# Reading a Basic, Greasy Docking Site, Round by Round

Our target is the phosphoribosyl-dephospho-CoA transferase from Pediococcus, and the binder is a 74-residue minibinder. The site poses a mixed problem. Target residues Arg40, Arg41, Arg58, Arg61, Lys193 and Lys196 crowd it with positive charge, while Leu191, Pro198 and Leu200 offer a hydrophobic strip. A binder has to answer both. Every structure and every outcome here is computed; nothing has been measured at the bench.

Target sequence: MELLPHDLIKLGAIKNLKEFERLAQWAKLSLVRAPWVVVRRGYQSAGMVPVGIRGNLRNERQSAMVSEQAIVGKVSPFDLVLNKMWLSVNSSRKTLPVFQALDAIAPIMRDFSWGIGGSCGYELVSGVPMAKVSSDLDIIVQNFPKVSVNEAQKLLSELNQYGVHIDLQVVEGQNGFSLEEYAHNRSQTILMKTEKGPQLVPDPWER

Starting binder sequence: VSRGYFEKMDPDQLVDALVVILPRVKAAGSPELSQEFKEIIALAFELMDQGKKNEALAAEIKEKMYQLVKKLDQ

Backbone model:
Amino acid sequence: MELLPHDLIKLGAIKNLKEFERLAQWAKLSLVRAPWVVVRRGYQSAGMVPVGIRGNLRNERQSAMVSEQAIVGKVSPFDLVLNKMWLSVNSSRKTLPVFQALDAIAPIMRDFSWGIGGSCGYELVSGVPMAKVSSDLDIIVQNFPKVSVNEAQKLLSELNQYGVHIDLQVVEGQNGFSLEEYAHNRSQTILMKTEKGPQLVPDPWER
Amino acid sequence: VSRGYFEKMDPDQLVDALVVILPRVKAAGSPELSQEFKEIIALAFELMDQGKKNEALAAEIKEKMYQLVKKLDQ
């Protein structure tokens, strides 16, 4: 099973996991409430996957390693878009700015291979209320062709007009970079996240 | 900024914080602050490459990030 950063994976038998007893109390409660964790960048040893456990507070994040054998389900950020998962949220949640923005930006993003991440993506998968009135809308885009700075600025300007800040990450495999950083590039380097760690690179599209 | 802010971060959160700080470092236009940032990037790369478990390296990164942001806040 290919697992990429930002994928959400469902864990089975969470109380039997070796890592479970070492988790902070809030993290244990989070997994009992909804056994979904986010795949993170990092070295994957044979059969072990780096993940992050998410709680209700911004600082409630805990890294863990989980066995691939514990995985009972997977939802990618791209699956959420393909299935238009934001249309299925209940009416009280649909009033949040991030869910309203998804309706508005989906036509703009129609021709991109894009996905929903962050608190919004987690909520769509788990059913646990996580997005807030103040949340950014985190999206990712794969197979994103190299564009000029001006073209990046134009796209971001279109996306940001619906009352929510759009955090767009361009991804390829384990790699990712901020389109906004590229669009506001006052230097020749961009901070790229990679499997081995963060690096300053002159061209984030160059292999 | 306080040291407590960074002390609570796991390694992935530290990397995300570097993305947030970078525009401020670029705006400052200081070669010294730019070099300090590059040193933190190199340490963060080393931490991630070692599997995120080096507590001493994580603590060094946290301290250096605190000192950098403190200077940027001035």
């Amino acid at each position: 099973m290919e697992l990429l950063p930002h994928d959400l994976i469902k864990l089975g038998a969470i109380k039997n996991l070796k890592e479970f007893e070492r988790l902070a109390q809030w993290a244990k409660l989070s997994l009992v409430r909804a056994p979904w964790v986010v795949v993170r960048r990092g070295y994957q040893s044979a059969g072990m996957v780096p993940v992050g456990i998410r709680g209700n507070l911004r600082n409630e994040r805990q890294s863990a390693m989980v066995s691939e054998q514990a995985i009972v389900g997977k939802v990618s950020p791209f699956d959420l878009v393909l299935n238009k998962m934001w249309l299925s949220v209940n009416s009280s949640r649909k009033t949040l700015p991030v869910f309203q923005a998804l309706d508005a930006i989906a036509p703009i993003m129609r021709d991109f291979s894009w996905g929903i991440g962050g608190s919004c993506g987690y909520e769509l998968v788990s059913g646990v209320p996580m997005a807030k009135v103040s949340s950014d809308l985190d999206i990712i885009v794969q197979n994103f062709p190299k564009v000029s700075v001006n073209e990046a600025q134009k796209l971001l300007s279109e996306l940001n007009q619906y009352g929510v800040h759009i955090d767009l990450q361009v991804v390829e495999g384990q790699n990712g970079f901020s389109l906004e950083e590229y669009a506001h590039n006052r230097s020749q380097t961009i901070l790229m996240k990679t499997e081995k760690g963060p690096q300053l690179v002159p061209d984030p599209w160059e292999r | 900024v306080s040291r407590g802010y960074f002390e609570k971060m796991d390694p992935d959160q530290l990397v995300d914080a570097l993305v947030v700080i970078l525009p401020r470092v670029k705006a400052a236009g200081s070669p010294e602050l730019s070099q300090e940032f590059k040193e933190i990037i190199a340490l963060a790369f080393e931490l991630m490459d070692q599997g995120k478990k080096n507590e001493a390296l994580a603590a060094e990164i946290k301290e250096k990030m605190y000192q950098l942001v403190k200077k940027l806040d001035q």

The starting binder lays two helices on the site. Each round mutates the parent sequence, the best design so far.

## Round 1: Asp10 to Trp, Phe45 to Ala

Asp10 sits in the loop before helix 1, salt-bridged to target Arg40 and hydrogen-bonded to Ser63. Phe45, on helix 2, packs against Lys196, Gly197 and Gln199.

The Trp10, Ala45 form of the binder is predicted to grip the target less tightly, so the parent stays. The model gives no reliable placement for either new residue. One likely factor is that neutral Trp cannot keep the salt bridge to Arg40.

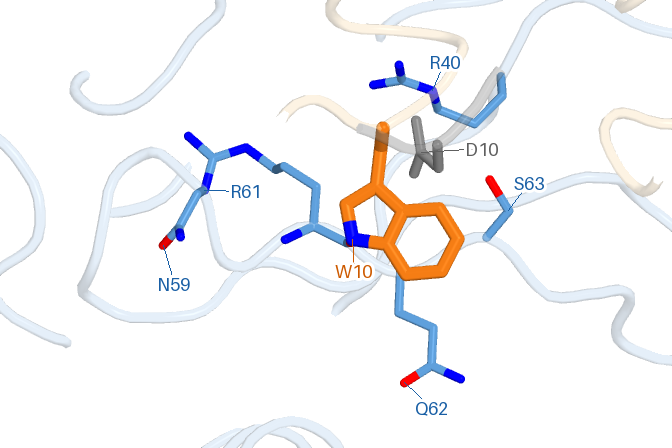
Close-up of Asp10 to Trp, old side chain gray, new one orange, and target residues Arg40, Asn59, Arg61, Gln62 and Ser63 blue. Dashes in these pictures mark polar contacts in a single prediction; the text counts only contacts that most of the models share.

## Round 2: Pro23 to Ala, Met48 to Tyr

Pro23, on helix 1, has no steady contact with the target. Met48, on helix 2, packs against target Gly197.

With both mutations introduced, the predicted affinity of the binder for the target rises, and this becomes the parent sequence. Tyr48 now reaches Lys196 and Pro198 as well as Gly197, and Ala23 grazes Arg186. Nearby, Phe37 gains Leu191 and Leu200. The larger aromatic side chain at 48 probably helps, though Ala23 may share the credit.

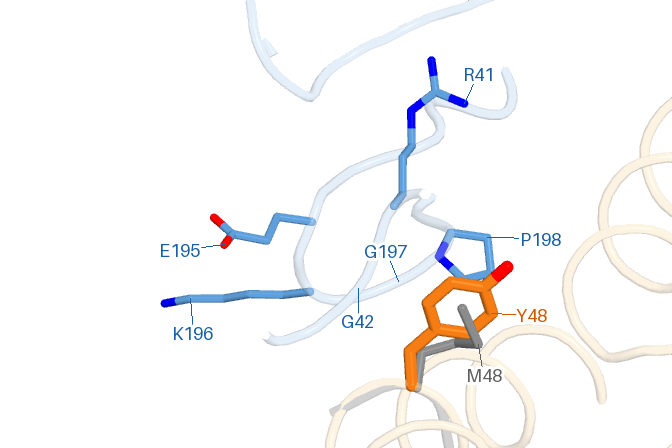
Close-up of Met48 to Tyr, with target residues Arg41, Gly42, Glu195, Lys196, Gly197 and Pro198.

## Round 3: Asp10 to Glu, Ala27 to Trp, Lys53 to Val

Asp10 holds its salt bridge to target Arg40. Ala27, on helix 1, only grazes Arg186, and Lys53, in the loop after helix 2, has no steady contact.

Provided these three mutations are present, the binder's hold on the target is predicted to loosen greatly. The parent stays. None of the new side chains is placed with confidence, and Glu keeps the negative charge, so the contacts leave this result unexplained.

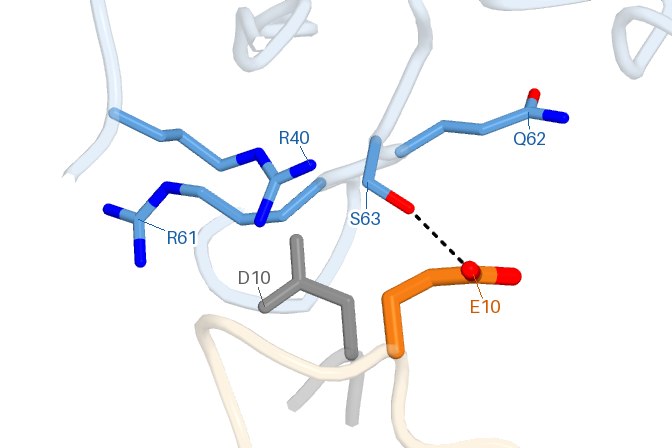
Close-up of Asp10 to Glu, with target residues Arg40, Arg61, Gln62 and Ser63.

## Round 4: Pro11 to Lys, Ala27 to Met, Phe45 to Asp

Pro11, at the start of helix 1, lightly touches target Ser63. Ala27 grazes Arg186, and Phe45 covers Lys196, Gly197 and Gln199.

With these mutations in place, the binder is expected to fall far short of the parent sequence, which is kept. Lys11 loses its touch, Met27 changes little, and Asp45 keeps only a faint contact with Lys196. Phe37 also loses Leu191, and Lys52 its hydrogen bond to the backbone of Arg41. The contacts do not say which mutation is to blame.

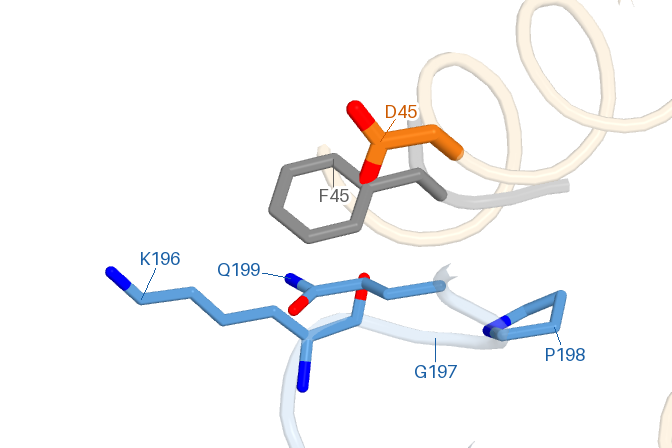
Close-up of Phe45 to Asp, with target residues Lys196, Gly197, Pro198 and Gln199.

## Round 5: Val19 to Ile, Ala23 to Pro

Both positions lie on helix 1. Val19 packs against target Leu191, and Ala23 grazes Arg186.

As a result of the pair, predicted affinity toward the target is lost, and the parent stands. Ile19 keeps Leu191 and adds Lys193, but Pro23 touches nothing steadily and Phe37 lets go of Leu191. Proline fits poorly inside a helix, which may be part of the reason.

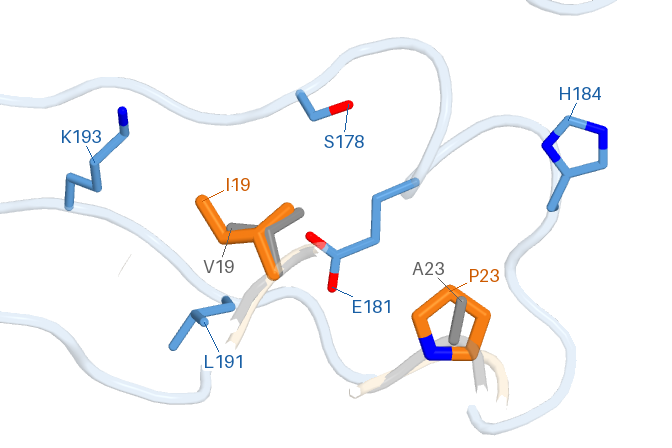
Close-up of Val19 to Ile and Ala23 to Pro, with target residues Ser178, Glu181, His184, Leu191 and Lys193.

## Round 6: Asp12 to His, Phe37 to Thr, Ala44 to Gly

Asp12, on helix 1, salt-bridges target Arg40. On helix 2, Phe37 packs against Leu191 and Leu200, and Ala44 against Pro198.

The triple mutant is predicted to grip the target far less tightly, leaving the parent unchanged. No new contact can be read with confidence. A plausible reason is that Thr and Gly offer the hydrophobic strip less greasy surface than Phe and Ala.

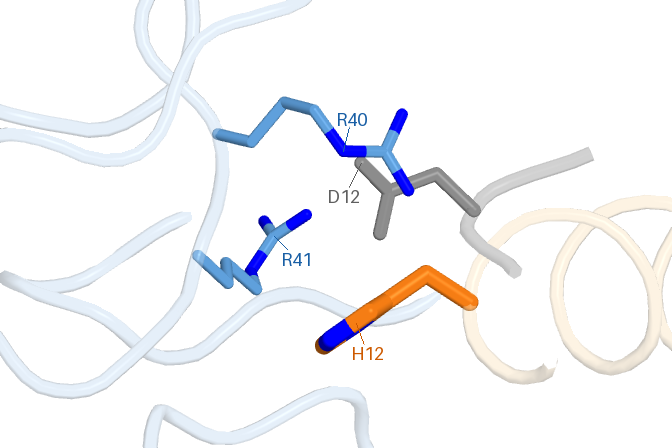
Close-up of Asp12 to His, with target residues Arg40 and Arg41.

## Round 7: Val15 to Ala, Val19 to Leu

On helix 1, Val15 packs against target Lys193 and Pro198, and Val19 against Leu191.

With this pair introduced, the computed affinity falls, and the parent is kept. Ala15 holds Lys193 but loses Pro198, while Leu19 swaps Leu191 for Glu181. Leu18 picks up Pro198, yet Ile41 loses Leu191 and Lys52 its hydrogen bond to Arg41's backbone. Ala's smaller hydrophobic surface may contribute.

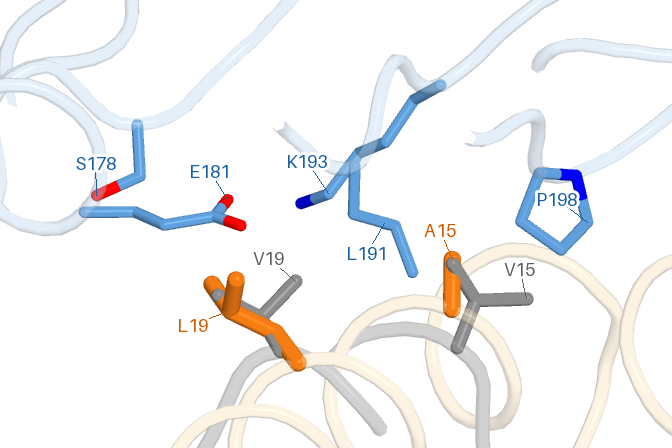
Close-up of Val19 to Leu and Val15 to Ala, with target residues Ser178, Glu181, Leu191, Lys193 and Pro198.

## Round 8: Asp12 to Val, Lys52 to Trp

Asp12 salt-bridges target Arg40. Lys52, in the loop after helix 2, hydrogen-bonds to the backbone of Arg41.

Provided both mutations are present, the binder's hold is predicted to loosen greatly, so the parent remains. Neither new residue has a trustworthy position. Uncharged Val cannot pair with Arg40, a likely part of the loss.

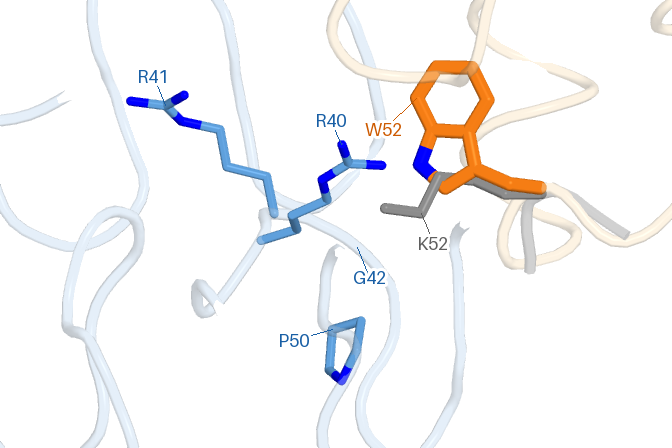
Close-up of Lys52 to Trp, the variant laid onto the earlier design's pose, with target residues Arg40, Arg41, Gly42 and Pro50.

## Round 9: Ala44 to Met, Phe45 to Ala

These are neighbors on helix 2. Ala44 packs against target Pro198; Phe45 covers Lys196, Gly197 and Gln199.

With both in place, the binder is predicted to outperform the parent sequence by a wide margin, and it becomes the new parent. Met44 still packs against Pro198, while Ala45 merely grazes Lys196. Leu22 gains Leu191 and Leu200, and Lys26 gains a hydrogen bond to Asn185. Met's longer hydrophobic side chain may help, but the two mutations are not separated.

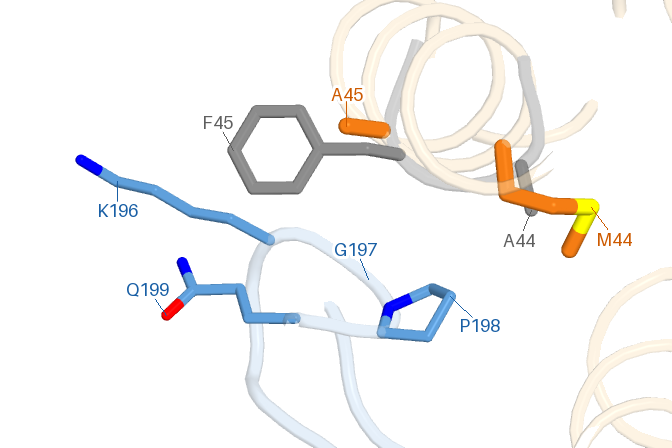
Close-up of Phe45 to Ala and Ala44 to Met, with target residues Lys196, Gly197, Pro198 and Gln199.

## Round 10: Asp12 to Glu, Val15 to Ile, Asp49 to Glu

Asp12 salt-bridges target Arg40, and Val15 packs against Lys193 and Pro198. Asp49, on helix 2, has no steady contact.

As a result of the three mutations, predicted affinity toward the target is gained, and the parent sequence changes again. Glu12 still packs against Arg40, though without a clear salt bridge, and Ile15 keeps both of its partners. Glu49 now reaches Tyr43, perhaps because its side chain is longer. Gln13 also gains a hydrogen bond to Arg58's backbone. No single mutation can claim the gain.

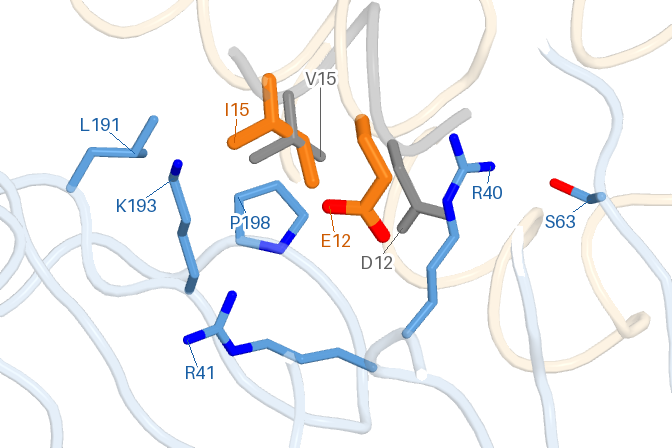
Close-up of Val15 to Ile and Asp12 to Glu, with target residues Arg40, Arg41, Ser63, Leu191, Lys193 and Pro198.

## Round 11: Asp10 to Trp, Glu49 to Tyr

Asp10 salt-bridges target Arg40 and packs against Arg61. Glu49 packs against Tyr43.

The Trp10, Tyr49 form is predicted to grip the target far less tightly, and the parent stays. Trp10 spreads over Val38, Arg40, Gly52, Arg61 and Gln62, while Tyr49 finds no steady partner. The likely lesson is that broad packing at 10 does not replace a negative charge among arginines.

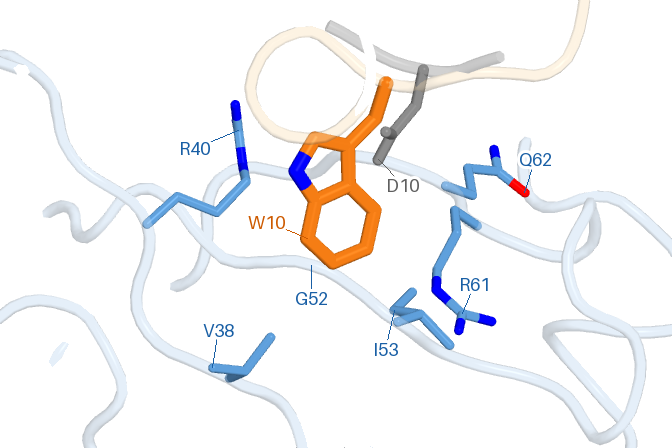
Close-up of Asp10 to Trp, with target residues Val38, Arg40, Gly52, Ile53, Arg61 and Gln62.

## Round 12: Lys26 to Leu, Tyr48 to Asp

Lys26, on helix 1, hydrogen-bonds to target Asn185 and to the backbone of Thr189. Tyr48 packs against Gly42, Tyr43, Lys196 and Gly197.

With these mutations introduced, the modelled affinity falls steeply, and the parent holds its place. The new contacts are unresolved. Leu's side chain cannot form hydrogen bonds, which probably costs something at 26.

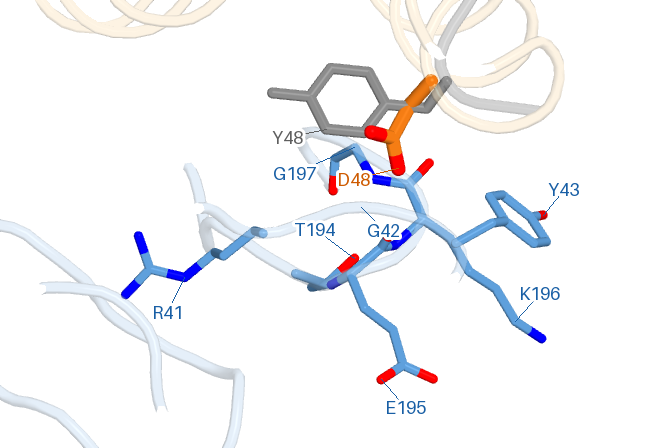
Close-up of Tyr48 to Asp, the variant laid onto the earlier design's pose, with target residues Arg41, Gly42, Tyr43, Thr194, Glu195, Lys196 and Gly197.

## Round 13: Leu22 to Ala, Glu49 to Asp

Leu22, on helix 1, packs against target Leu200, and Glu49 against Tyr43.

Provided both mutations are present, the binder's hold is expected to loosen greatly; the parent is retained. Ala22 only brushes Glu181, and Asp49 loses Tyr43. Contacts from Lys8 to Asn59 and Asp10 to Arg61 go too. Both new side chains are shorter, which likely explains their own lost contacts.

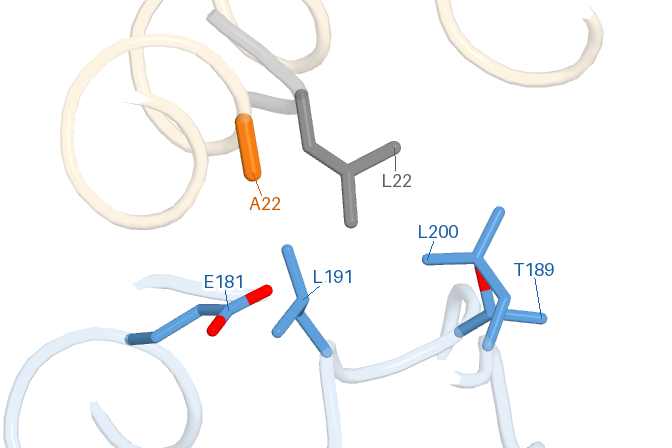
Close-up of Leu22 to Ala, with target residues Glu181, Thr189, Leu191 and Leu200.

## Round 14: Leu18 to Ala, Leu22 to Ile, Ile41 to Lys

On helix 1, Leu18 grazes target Leu191 and Leu22 packs against Leu200. Ile41, on helix 2, packs against Pro198.

With all three in place, the binder is predicted to trail the parent sequence by a wide margin, so the parent carries on. The model cannot settle the new side chains. A charged Lys suits a hydrophobic neighborhood poorly, a probable contributor.

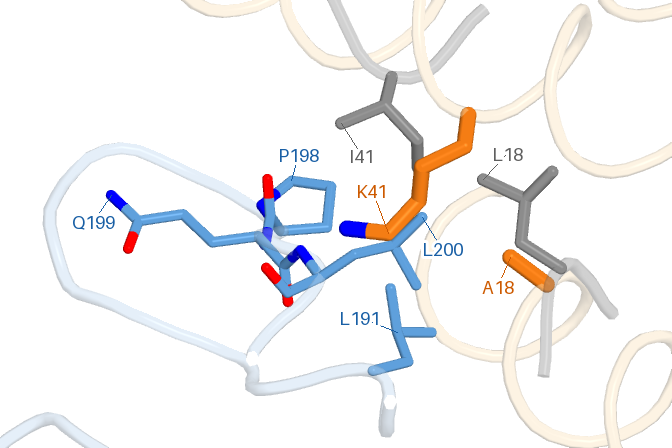
Close-up of Ile41 to Lys and Leu18 to Ala, with target residues Leu191, Pro198, Gln199 and Leu200.

## Round 15: Pro11 to Asn, Phe37 to Ile, Met44 to Trp

Pro11 lightly touches target Ser63. Phe37 packs against Leu191 and Leu200, and Met44 against Pro198.

As a result of these mutations, predicted affinity is lost, and the parent is unchanged. Trp44 keeps Pro198, but Ile37 only skims Leu200 and Asn11 has no steady contact. Ile41 also loses Pro198. Losing Phe's aromatic surface at 37 is a reasonable suspect.

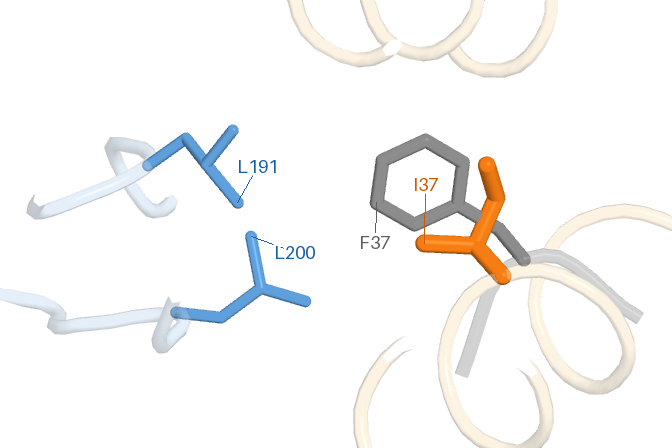
Close-up of Phe37 to Ile, with target residues Leu191 and Leu200.

## The Design That Stands

The overall best is the round 10 sequence, predicted to bind far better than the starting one.

Final binder sequence: VSRGYFEKMDPEQLIDALVVILARVKAAGSPELSQEFKEIIALMAELYEQGKKNEALAAEIKEKMYQLVKKLDQ

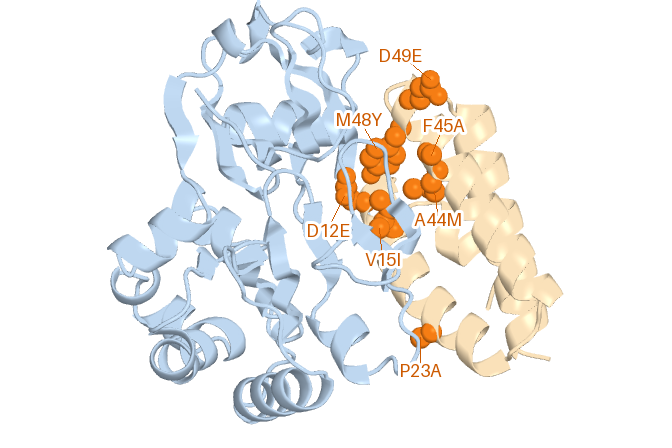
The whole final complex, target pale blue and binder pale orange, with the side chains that differ from the start as orange spheres.

## What This Target Wants from a Binder

The predictions favor acids facing the arginines: Asp at 10 and Glu at 12. Trp or Glu at 10, and His or Val at 12, appear only in losing combinations.

Along the hydrophobic strip, they favor Ile15, Val19, Leu22, Phe37, Ile41 and Met44. Shrinking 15 or 22 to Ala, or putting Lys at 41, accompanies losses. So does bulk for its own sake: Trp44 fares worse than Met44 in its round.

At the rim, Tyr48 serves better than Asp, and Glu49 is the only residue tried there that reaches Tyr43. Lys26 and Lys52 are worth keeping for their hydrogen bonds. Position 45 depends on its company: Ala sits in both a losing and a winning pair. Ala23 looks preferable to Pro within helix 1. One blemish remains, since Lys53 lies close to target Arg22, like charge against like.

Every round combines mutations, so these are leanings about positions, not verdicts on single residues.